# Designing a minibinder around a tryptophan on MinC

A tryptophan on a β-strand, surrounded by aliphatic side chains, is the landmark of this site on the probable septum site-determining protein MinC from Cyanophyceae. The binder was a helical miniprotein of 71 residues. All structures and binding effects described here came from computer prediction, not from laboratory experiments.

Target sequence: MTSDNPIPPIVQIQLQSTLDKLLLILPPPSKADLPSDWPILEHALKTFIKAKEGSWQPEVPVHLIVEDRLLDVRQLQAIAEILEAVHLNLRWLQTTRRQTAIAAVTLGYSVDQAPRIPTLLIPDPPPPLAPPLYLTSPVRSGTEIRHPGNIILVGDVNPGGNLIANGDILIWGTLRGTAHAGAEGNEDAIIMILKLGASQLRIADLVARVSPEAADQGEPEVAYITPDGIRLASARSFKKIK

Starting binder: QKMTEEEKYKLLEELFGDPNKEDRDYLVFIEALPKEQLEALYEAIKEAAEESGDSEKYKKYLKLIEFMIRQ

Computed backbone of the complex, before any changes:
Amino acid sequence: MTSDNPIPPIVQIQLQSTLDKLLLILPPPSKADLPSDWPILEHALKTFIKAKEGSWQPEVPVHLIVEDRLLDVRQLQAIAEILEAVHLNLRWLQTTRRQTAIAAVTLGYSVDQAPRIPTLLIPDPPPPLAPPLYLTSPVRSGTEIRHPGNIILVGDVNPGGNLIANGDILIWGTLRGTAHAGAEGNEDAIIMILKLGASQLRIADLVARVSPEAADQGEPEVAYITPDGIRLASARSFKKIK
Amino acid sequence: QKMTEEEKYKLLEELFGDPNKEDRDYLVFIEALPKEQLEALYEAIKEAAEESGDSEKYKKYLKLIEFMIRQ
Repeated sequence: MTSDNPIPPIVQIQLQSTLDKLLLILPPPSKADLPSDWPILEHALKTFIKAKEGSWQPEVPVHLIVEDRLLDVRQLQAIAEILEAVHLNLRWLQTTRRQTAIAAVTLGYSVDQAPRIPTLLIPDPPPPLAPPLYLTSPVRSGTEIRHPGNIILVGDVNPGGNLIANGDILIWGTLRGTAHAGAEGNEDAIIMILKLGASQLRIADLVARVSPEAADQGEPEVAYITPDGIRLASARSFKKIK
Repeated sequence: QKMTEEEKYKLLEELFGDPNKEDRDYLVFIEALPKEQLEALYEAIKEAAEESGDSEKYKKYLKLIEFMIRQ
């Protein structure tokens, strides 16, 4: 059976293999991307993965490209199970949809919310910040959440968890991992944390490390850039939040 | 406009009766935010409360934020 036969327009699943991961690209959503569309996609994915079995190294992590398709927790679990049946592990998703991103974080996957639309030229001026991403699940060890706007977390960032925002990061909880605000170079971005633990703070291209000795002893803190680097201040005395 | 420490204590006492250090930390965090980000935080905490089996803690936060938004 040749892999050159075209897949029907409503199901155009693509698989791209790299040295260390599989990039699994779901077809763009149709205008009828309603609940009834899911059984068709699920069946097509099972068939596609079965037909391609053996074309990859076992246990390779899968990065799933979803774009603007809505997927809930149950649908993501079903995709993960299809992949596990052939010894593949879903690790990472790209999605432009907030609801899909939240579902992925709930399941403990890394998420990138940047669009994958090709850009032949660098935009001039830079694109505006995306609407804020609200998270209510903890950021688990080994996961990374990337969003091209502000991130607001009601919950903790565990050691080895990583938040990456093009804008500000607000953490209503304990930070014990890494928070990276202004990730595309915005030096005016801030990180505000209710309870600062041993962690790494990044703003734009600058890095600061919070030692265990300083952890769990302070008030709510704000990290921001000064000419002397990243500074921490009590939120009590902080002014000029942009 | 930042509240004095005395004003913060009085507000927390009126809202919660017997405020602790964590209640003061919440107010410090909230007071540092501009209104737009306070409204965003409110929505995030409201969503967390709906997902939690213990909503009493989150009601406390929501009341505090609502008060600050009206300032």

Below, residues numbered above 100 belong to the target and the rest to the binder. At the start, binder helix 2 lay across the tryptophan, W172, and nearby M192, L194 and P220. Helix 3 ran from L170 toward Y134 and T136. Each new design was built from the best so far, called the working design, and compared with it.

## Helix 2 and the P220 loop

The first design combined D25S, Y26Q and P34T. D25 had rested on P220, Y26 on W172 and L194, and P34 had no steady contact. Predicted binding was improved, and this became the working design. S25 and Q26 kept the same partners, T34 grazed K240, and A40 and E43 picked up I152 and Y134. Helix 1 lost its hydrogen bonds and salt bridge to the target, so these appeared dispensable. Removing an aspartate near the target's E219 may have eased repulsion, though no substitution was tested alone.

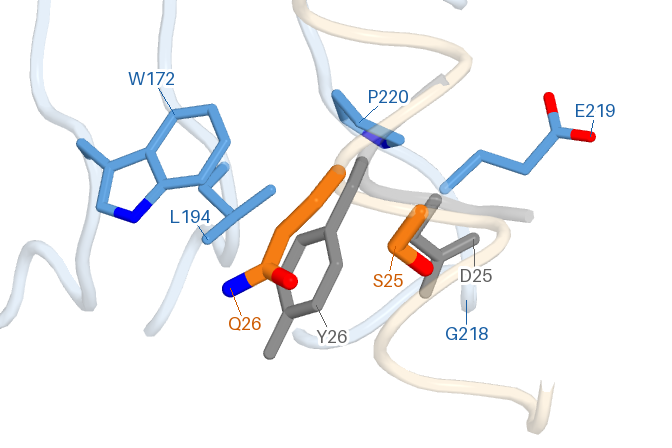
D25S and Y26Q near target W172, L194 and P220, with old side chains gray, new ones orange and target residues blue. Here and below, any dashes link polar atoms that lie close in one sampled model; the text follows the consensus of the predictions, so the two can differ.

Next came V28L, A32G and K59Q. V28 had packed against P220, A235 and R236, and A32 against M192 and A235, while K59 had no steady partner. The result was a far poorer predicted binder. L28 lay against E219 and P220, away from A235 and R236, and G32 only brushed its neighbours. Glycine removes a packing methyl group and tends to weaken helices, which may explain part of the loss.

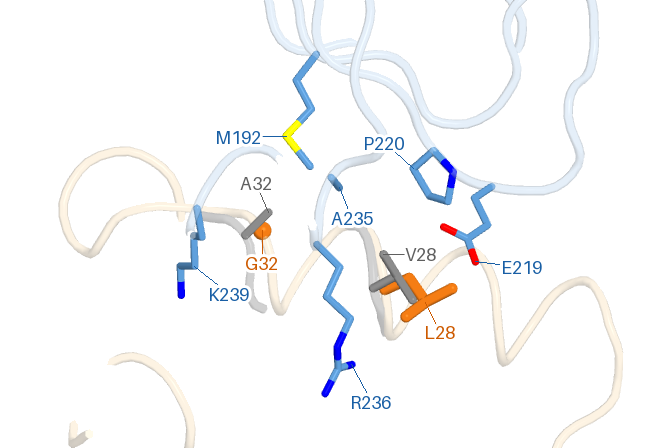
V28L and A32G beside target M192, P220, A235 and R236.

## Helix 3 and the Y134 strand

R24Y, A40L and I45M changed one residue without steady contacts and two that touched I152 and W172, respectively. Predicted binding was essentially unchanged, and the working design stayed. L40 added P132 and Y134, M45 added V154, and the salt bridge from E5 to R236 returned, while E47 lost T136. Extra contacts did not by themselves make a better design.

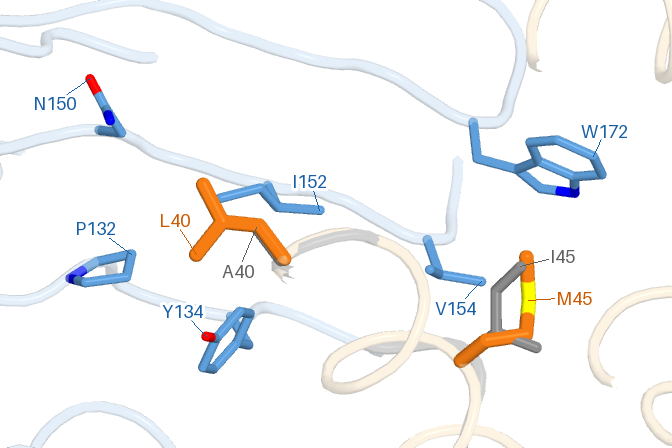
A40L and I45M with target P132, Y134, I152, V154 and W172.

L33Y, A40S and E43Y replaced side chains lying on M192, I152 and Y134, respectively. This design scored far below the working design. It had no reliably predicted pose, so contacts could not explain the result. Tyrosine might simply have been too bulky beside M192.

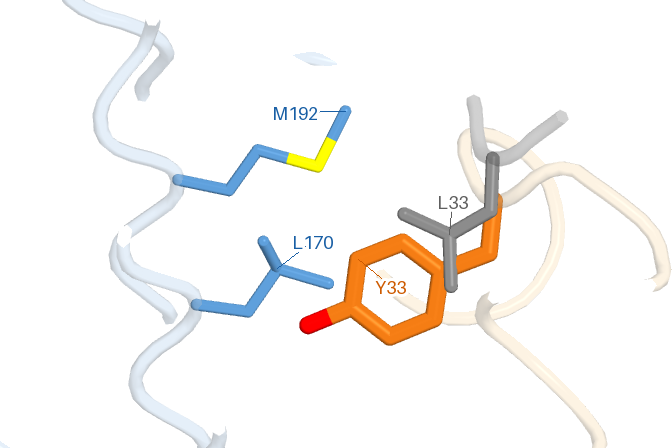
L33Y near target L170 and M192.

## The M192 patch and its surroundings

F29I came with A40V and A48H. F29 had nestled among I171, W172, M192, I193, L194 and P220; A40 had touched I152, and A48 both T136 and V154. Predicted affinity fell sharply. I29 no longer reached I171, M192 or I193, suggesting that a short, branched side chain could not fill the ring's space. V40 and H48 also traded their old partners for P132 and Y134.

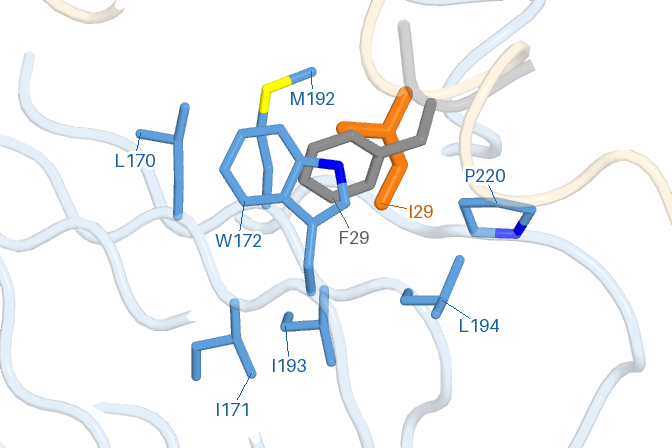
F29I among target I171, W172, M192, I193, L194 and P220.

In the design with K2N, A32P and I45V, the old K2 had no steady partner, A32 sat on M192 and A235, and I45 on W172. Predicted binding was greatly reduced, and no dependable pose emerged. Proline lacks the backbone NH that a helix needs for hydrogen bonding, making A32P a plausible culprit.

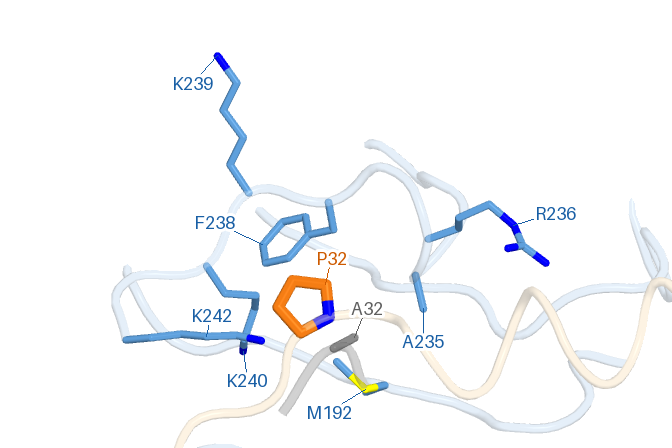
A32P overlaid on the working design's pose, near target M192 and A235.

V28S, I45M and E51T altered the valine against P220, A235 and R236, the isoleucine on W172, and a glutamate hydrogen-bonded to T136. The design scored about level with the working design and was not kept. S28 stayed on P220 and hydrogen-bonded to R236, M45 held W172, and T51 only skimmed T136. Position 28 apparently could accept a small polar residue, and the E51 hydrogen bond seemed inessential.

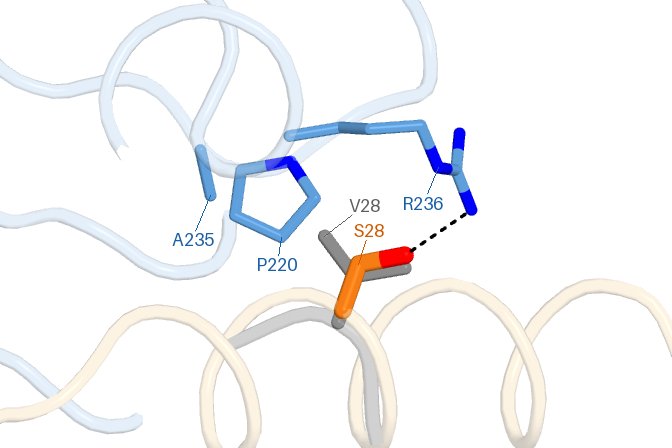
V28S beside target P220, A235 and R236.

F29M, E43Q and A44V revisited the phenylalanine in its hydrophobic pocket, along with E43 on Y134 and A44 on Y134 and I152. This was a poorer predicted binder. M29 kept M192 and gained L170 but lost I171 and I193. Q43 stayed on Y134 and V44 added V154, while V28 lost A235 and A32 lost M192. Flexible methionine may have filled the pocket less well than a flat ring.

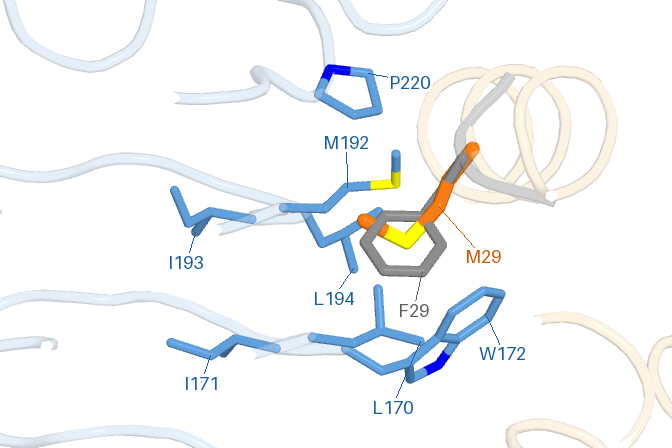
F29M with target L170, I171, W172, M192 and I193.

## The surface around W172

A40M, L41Y and A44L enlarged residues that had touched I152, W172, and the Y134 and I152 pair, respectively. Predicted affinity dropped steeply. Y41 reached both I152 and W172, but M40 moved to P132, which L44 also touched. E43 lost Y134 and A48 lost V154. The combined bulk probably kept helix 3 from lying close to the strands.

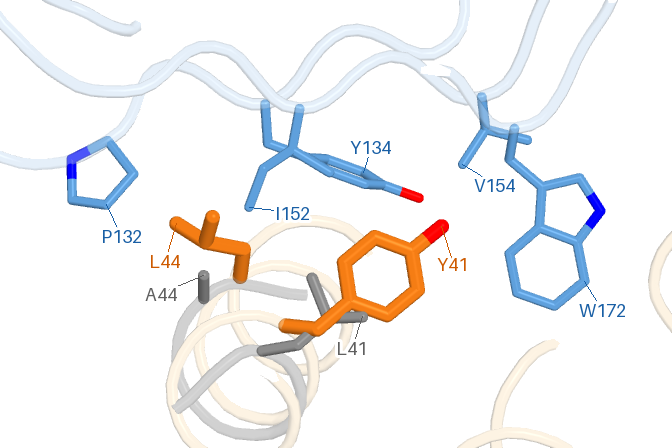
L41Y and A44L near target Y134, I152 and W172, with the old binder overlaid on the new pose.

Q26L, F29Y and E31N followed. Q26 had lain on W172 and L194, F29 in its pocket beside M192, and E31 had no steady contact. Predicted binding was reduced. L26 and Y29 kept the old partners, Y29 added hydrogen bonds to the backbone of I171 and M192, and the N31 backbone bonded to K240. The contacts did not explain the decline, although burying a hydroxyl can cost more in lost hydration than its new bonds repay.

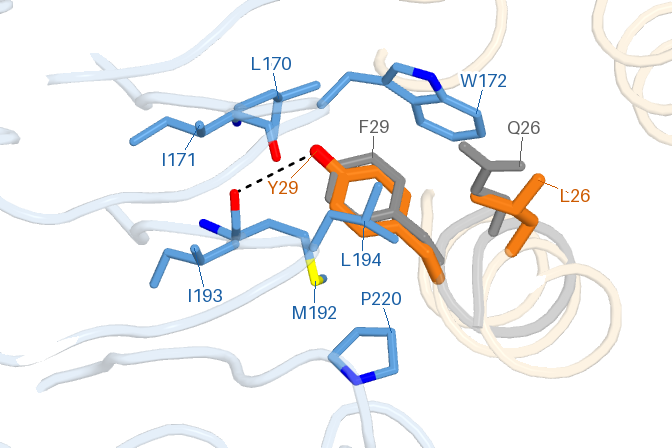
Q26L and F29Y with target I171, W172, M192 and L194.

E31G, A32H and L41K changed that same glutamate, the alanine on M192 and A235, and the leucine on W172. The design scored far lower, and its placement on the target was uncertain. Histidine may have crowded position 32, lysine would have brought charge into a hydrophobic patch, and glycine could have loosened helix 2.

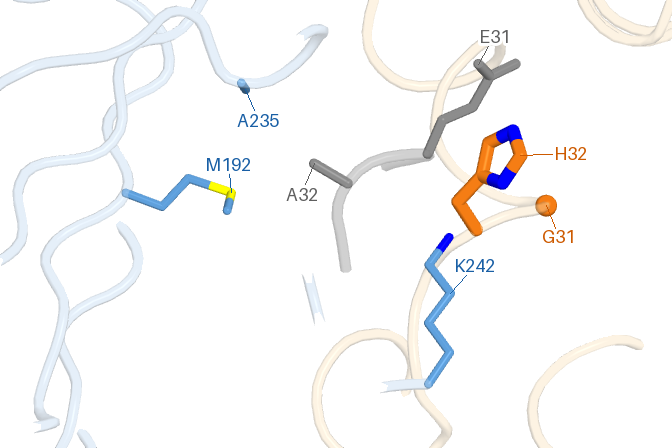
E31G and A32H overlaid on the working design's pose, near target M192 and A235.

With S25E, E31A and E43Q, the old contacts were S25 on P220 and E43 on Y134, with none steady for E31. Predicted affinity fell, and the binder adopted a different pose. A31 now lay on W172 and P220, while E25 and Q43 had no steady partners. An exposed glutamate at 31 may have helped define which helix face met the target.

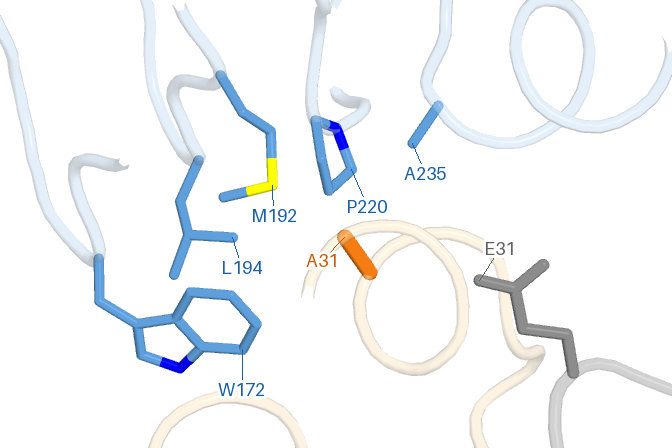
E31A near target W172 and P220, with the old binder overlaid on the new pose.

L41M, I45M and E47K replaced two residues on W172 and one on T136. This was a better predicted binder and became the working design. M41 spanned I152, L170 and W172, M45 stayed on W172, and K47 kept T136 while hydrogen-bonding to the Y134 backbone. Y58 gained V154, and S25 left P220. Unbranched methionine may have fitted between the target's side chains better than leucine. Since I45M had already appeared in two neutral designs, L41M and E47K were likelier contributors, though neither was isolated.

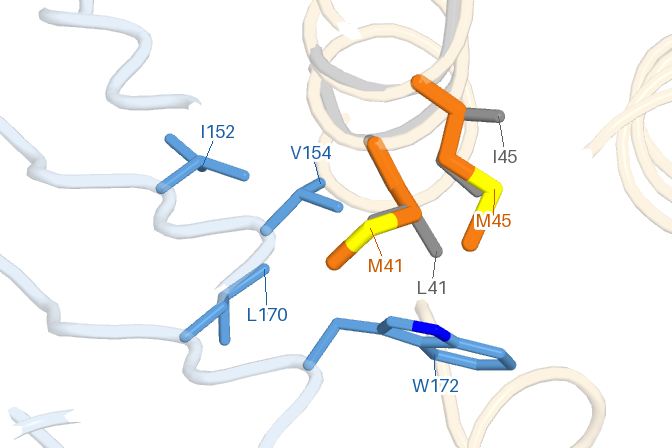
L41M and I45M against target I152, V154, L170 and W172.

## Between W172 and the A235 helix

I30Y, A32W and A44G changed the contacts of I30 with W172, A32 with M192 and A235, and A44 with Y134 and I152. Against the updated working design, predicted binding was much reduced. No trustworthy pose was found. Two large rings may have overfilled the space under helix 2, while glycine removed a packing group from helix 3.

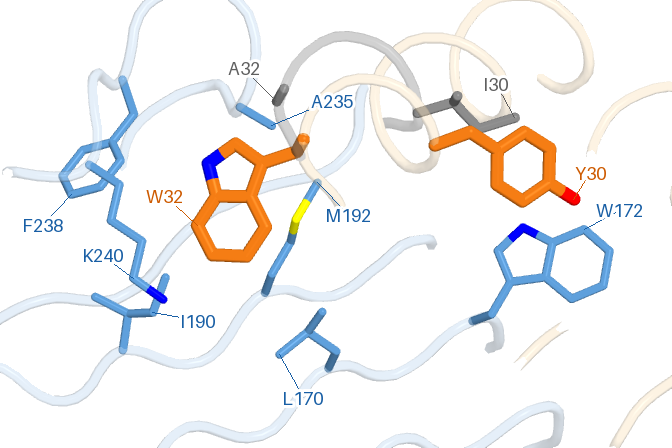
I30Y and A32W near target W172, M192 and A235.

Q26M, I30E and E31Q came next. Q26 had packed on W172 and L194, I30 on W172, and E31 had just brushed K239. The design scored far below the working design, and its pose shifted. M26 kept only W172, while E30 left it and made a backbone hydrogen bond to K240. Q31 bonded to the R236 backbone, but F29 lost I171 and I193, and A32 lost M192. A carboxylate was probably a poor replacement for a hydrophobic neighbour of the tryptophan.

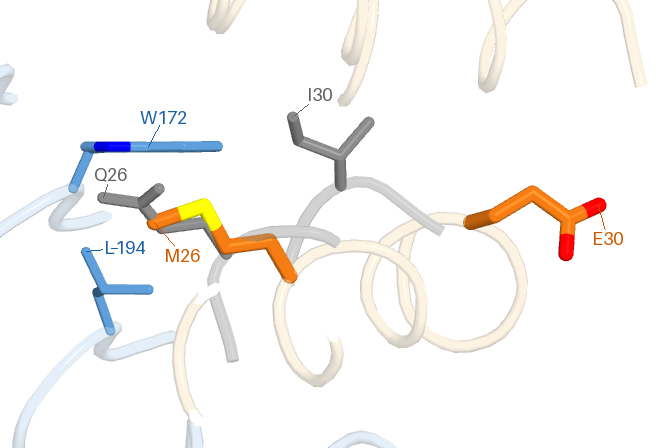
Q26M and I30E beside target W172 and L194.

A32G, A40L and G53D altered the alanine on M192 and A235, the alanine on I152, and a loop glycine with no steady contact. Predicted affinity fell a long way. The binder docked differently, with L40 on P220 and A235 and no steady partner for G32 or D53. A40L had been tolerated in an earlier combination, so suspicion fell more on A32G or the altered loop.

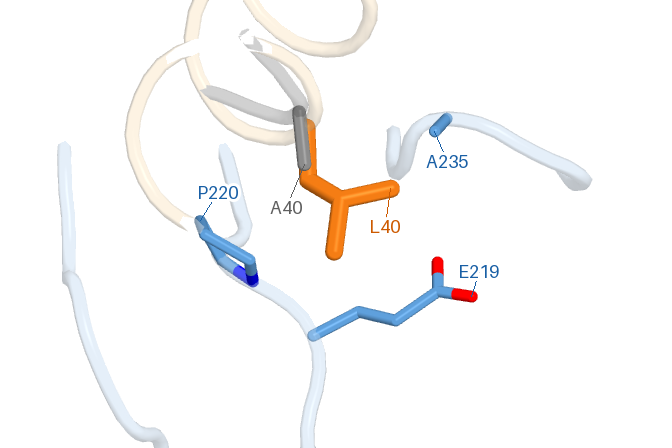
A40L near target E219, P220 and A235, with the old binder overlaid on the new pose.

A32S, A48Y and Y61K replaced A32 against M192 and A235, A48 against T136 and V154, and Y61 against W172. The outcome was a much poorer predicted binder. S32 kept M192 and hydrogen-bonded to the A235 backbone, Y48 lost V154, and K61 lay on V154 and W172. V28 lost A235 and Q37 lost L170. New polar bonds apparently did not offset the disturbed packing.

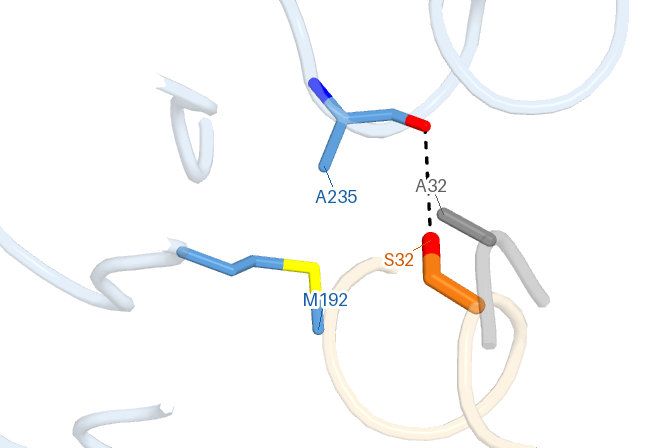
A32S beside target M192 and A235.

## What the MinC site asks of a binder

The best design carried D25S, Y26Q, P34T, L41M, I45M and E47K. It was a far better predicted binder than the start, with a confidently modelled interface.

Final binder: QKMTEEEKYKLLEELFGDPNKEDRSQLVFIEALTKEQLEAMYEAMKKAAEESGDSEKYKKYLKLIEFMIRQ

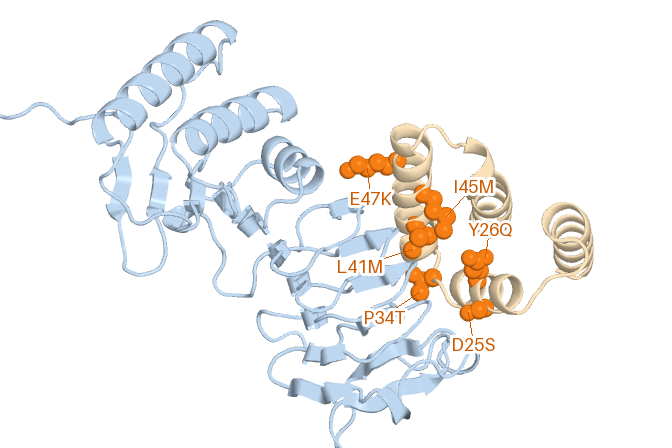
The final complex, with the target pale blue, the binder pale orange and side chains that differ from the start as orange spheres.

Substitutions always came in groups, so preferences at single positions are inferences. The predictions favor phenylalanine at binder position 29, in the pocket by W172, M192 and L194, and alanine at 32, against M192 and A235. Every design that changed either scored lower, with especially large losses at 32.

Around W172, they favor a largely hydrophobic cover of I30, M41, methionine or isoleucine at 45, and Y61, with Q26 at its edge. Alanines at 44 and 48 appear to let helix 3 lie close to the strands, whereas position 40 can sometimes take leucine. Polar residues suit the rim, as with S25 and K47.

The predictions argue against glycine or proline in the contacting helices, bulky side chains at 32, 44 or 48, new charges against W172, and giving up close packing for extra hydrogen bonds.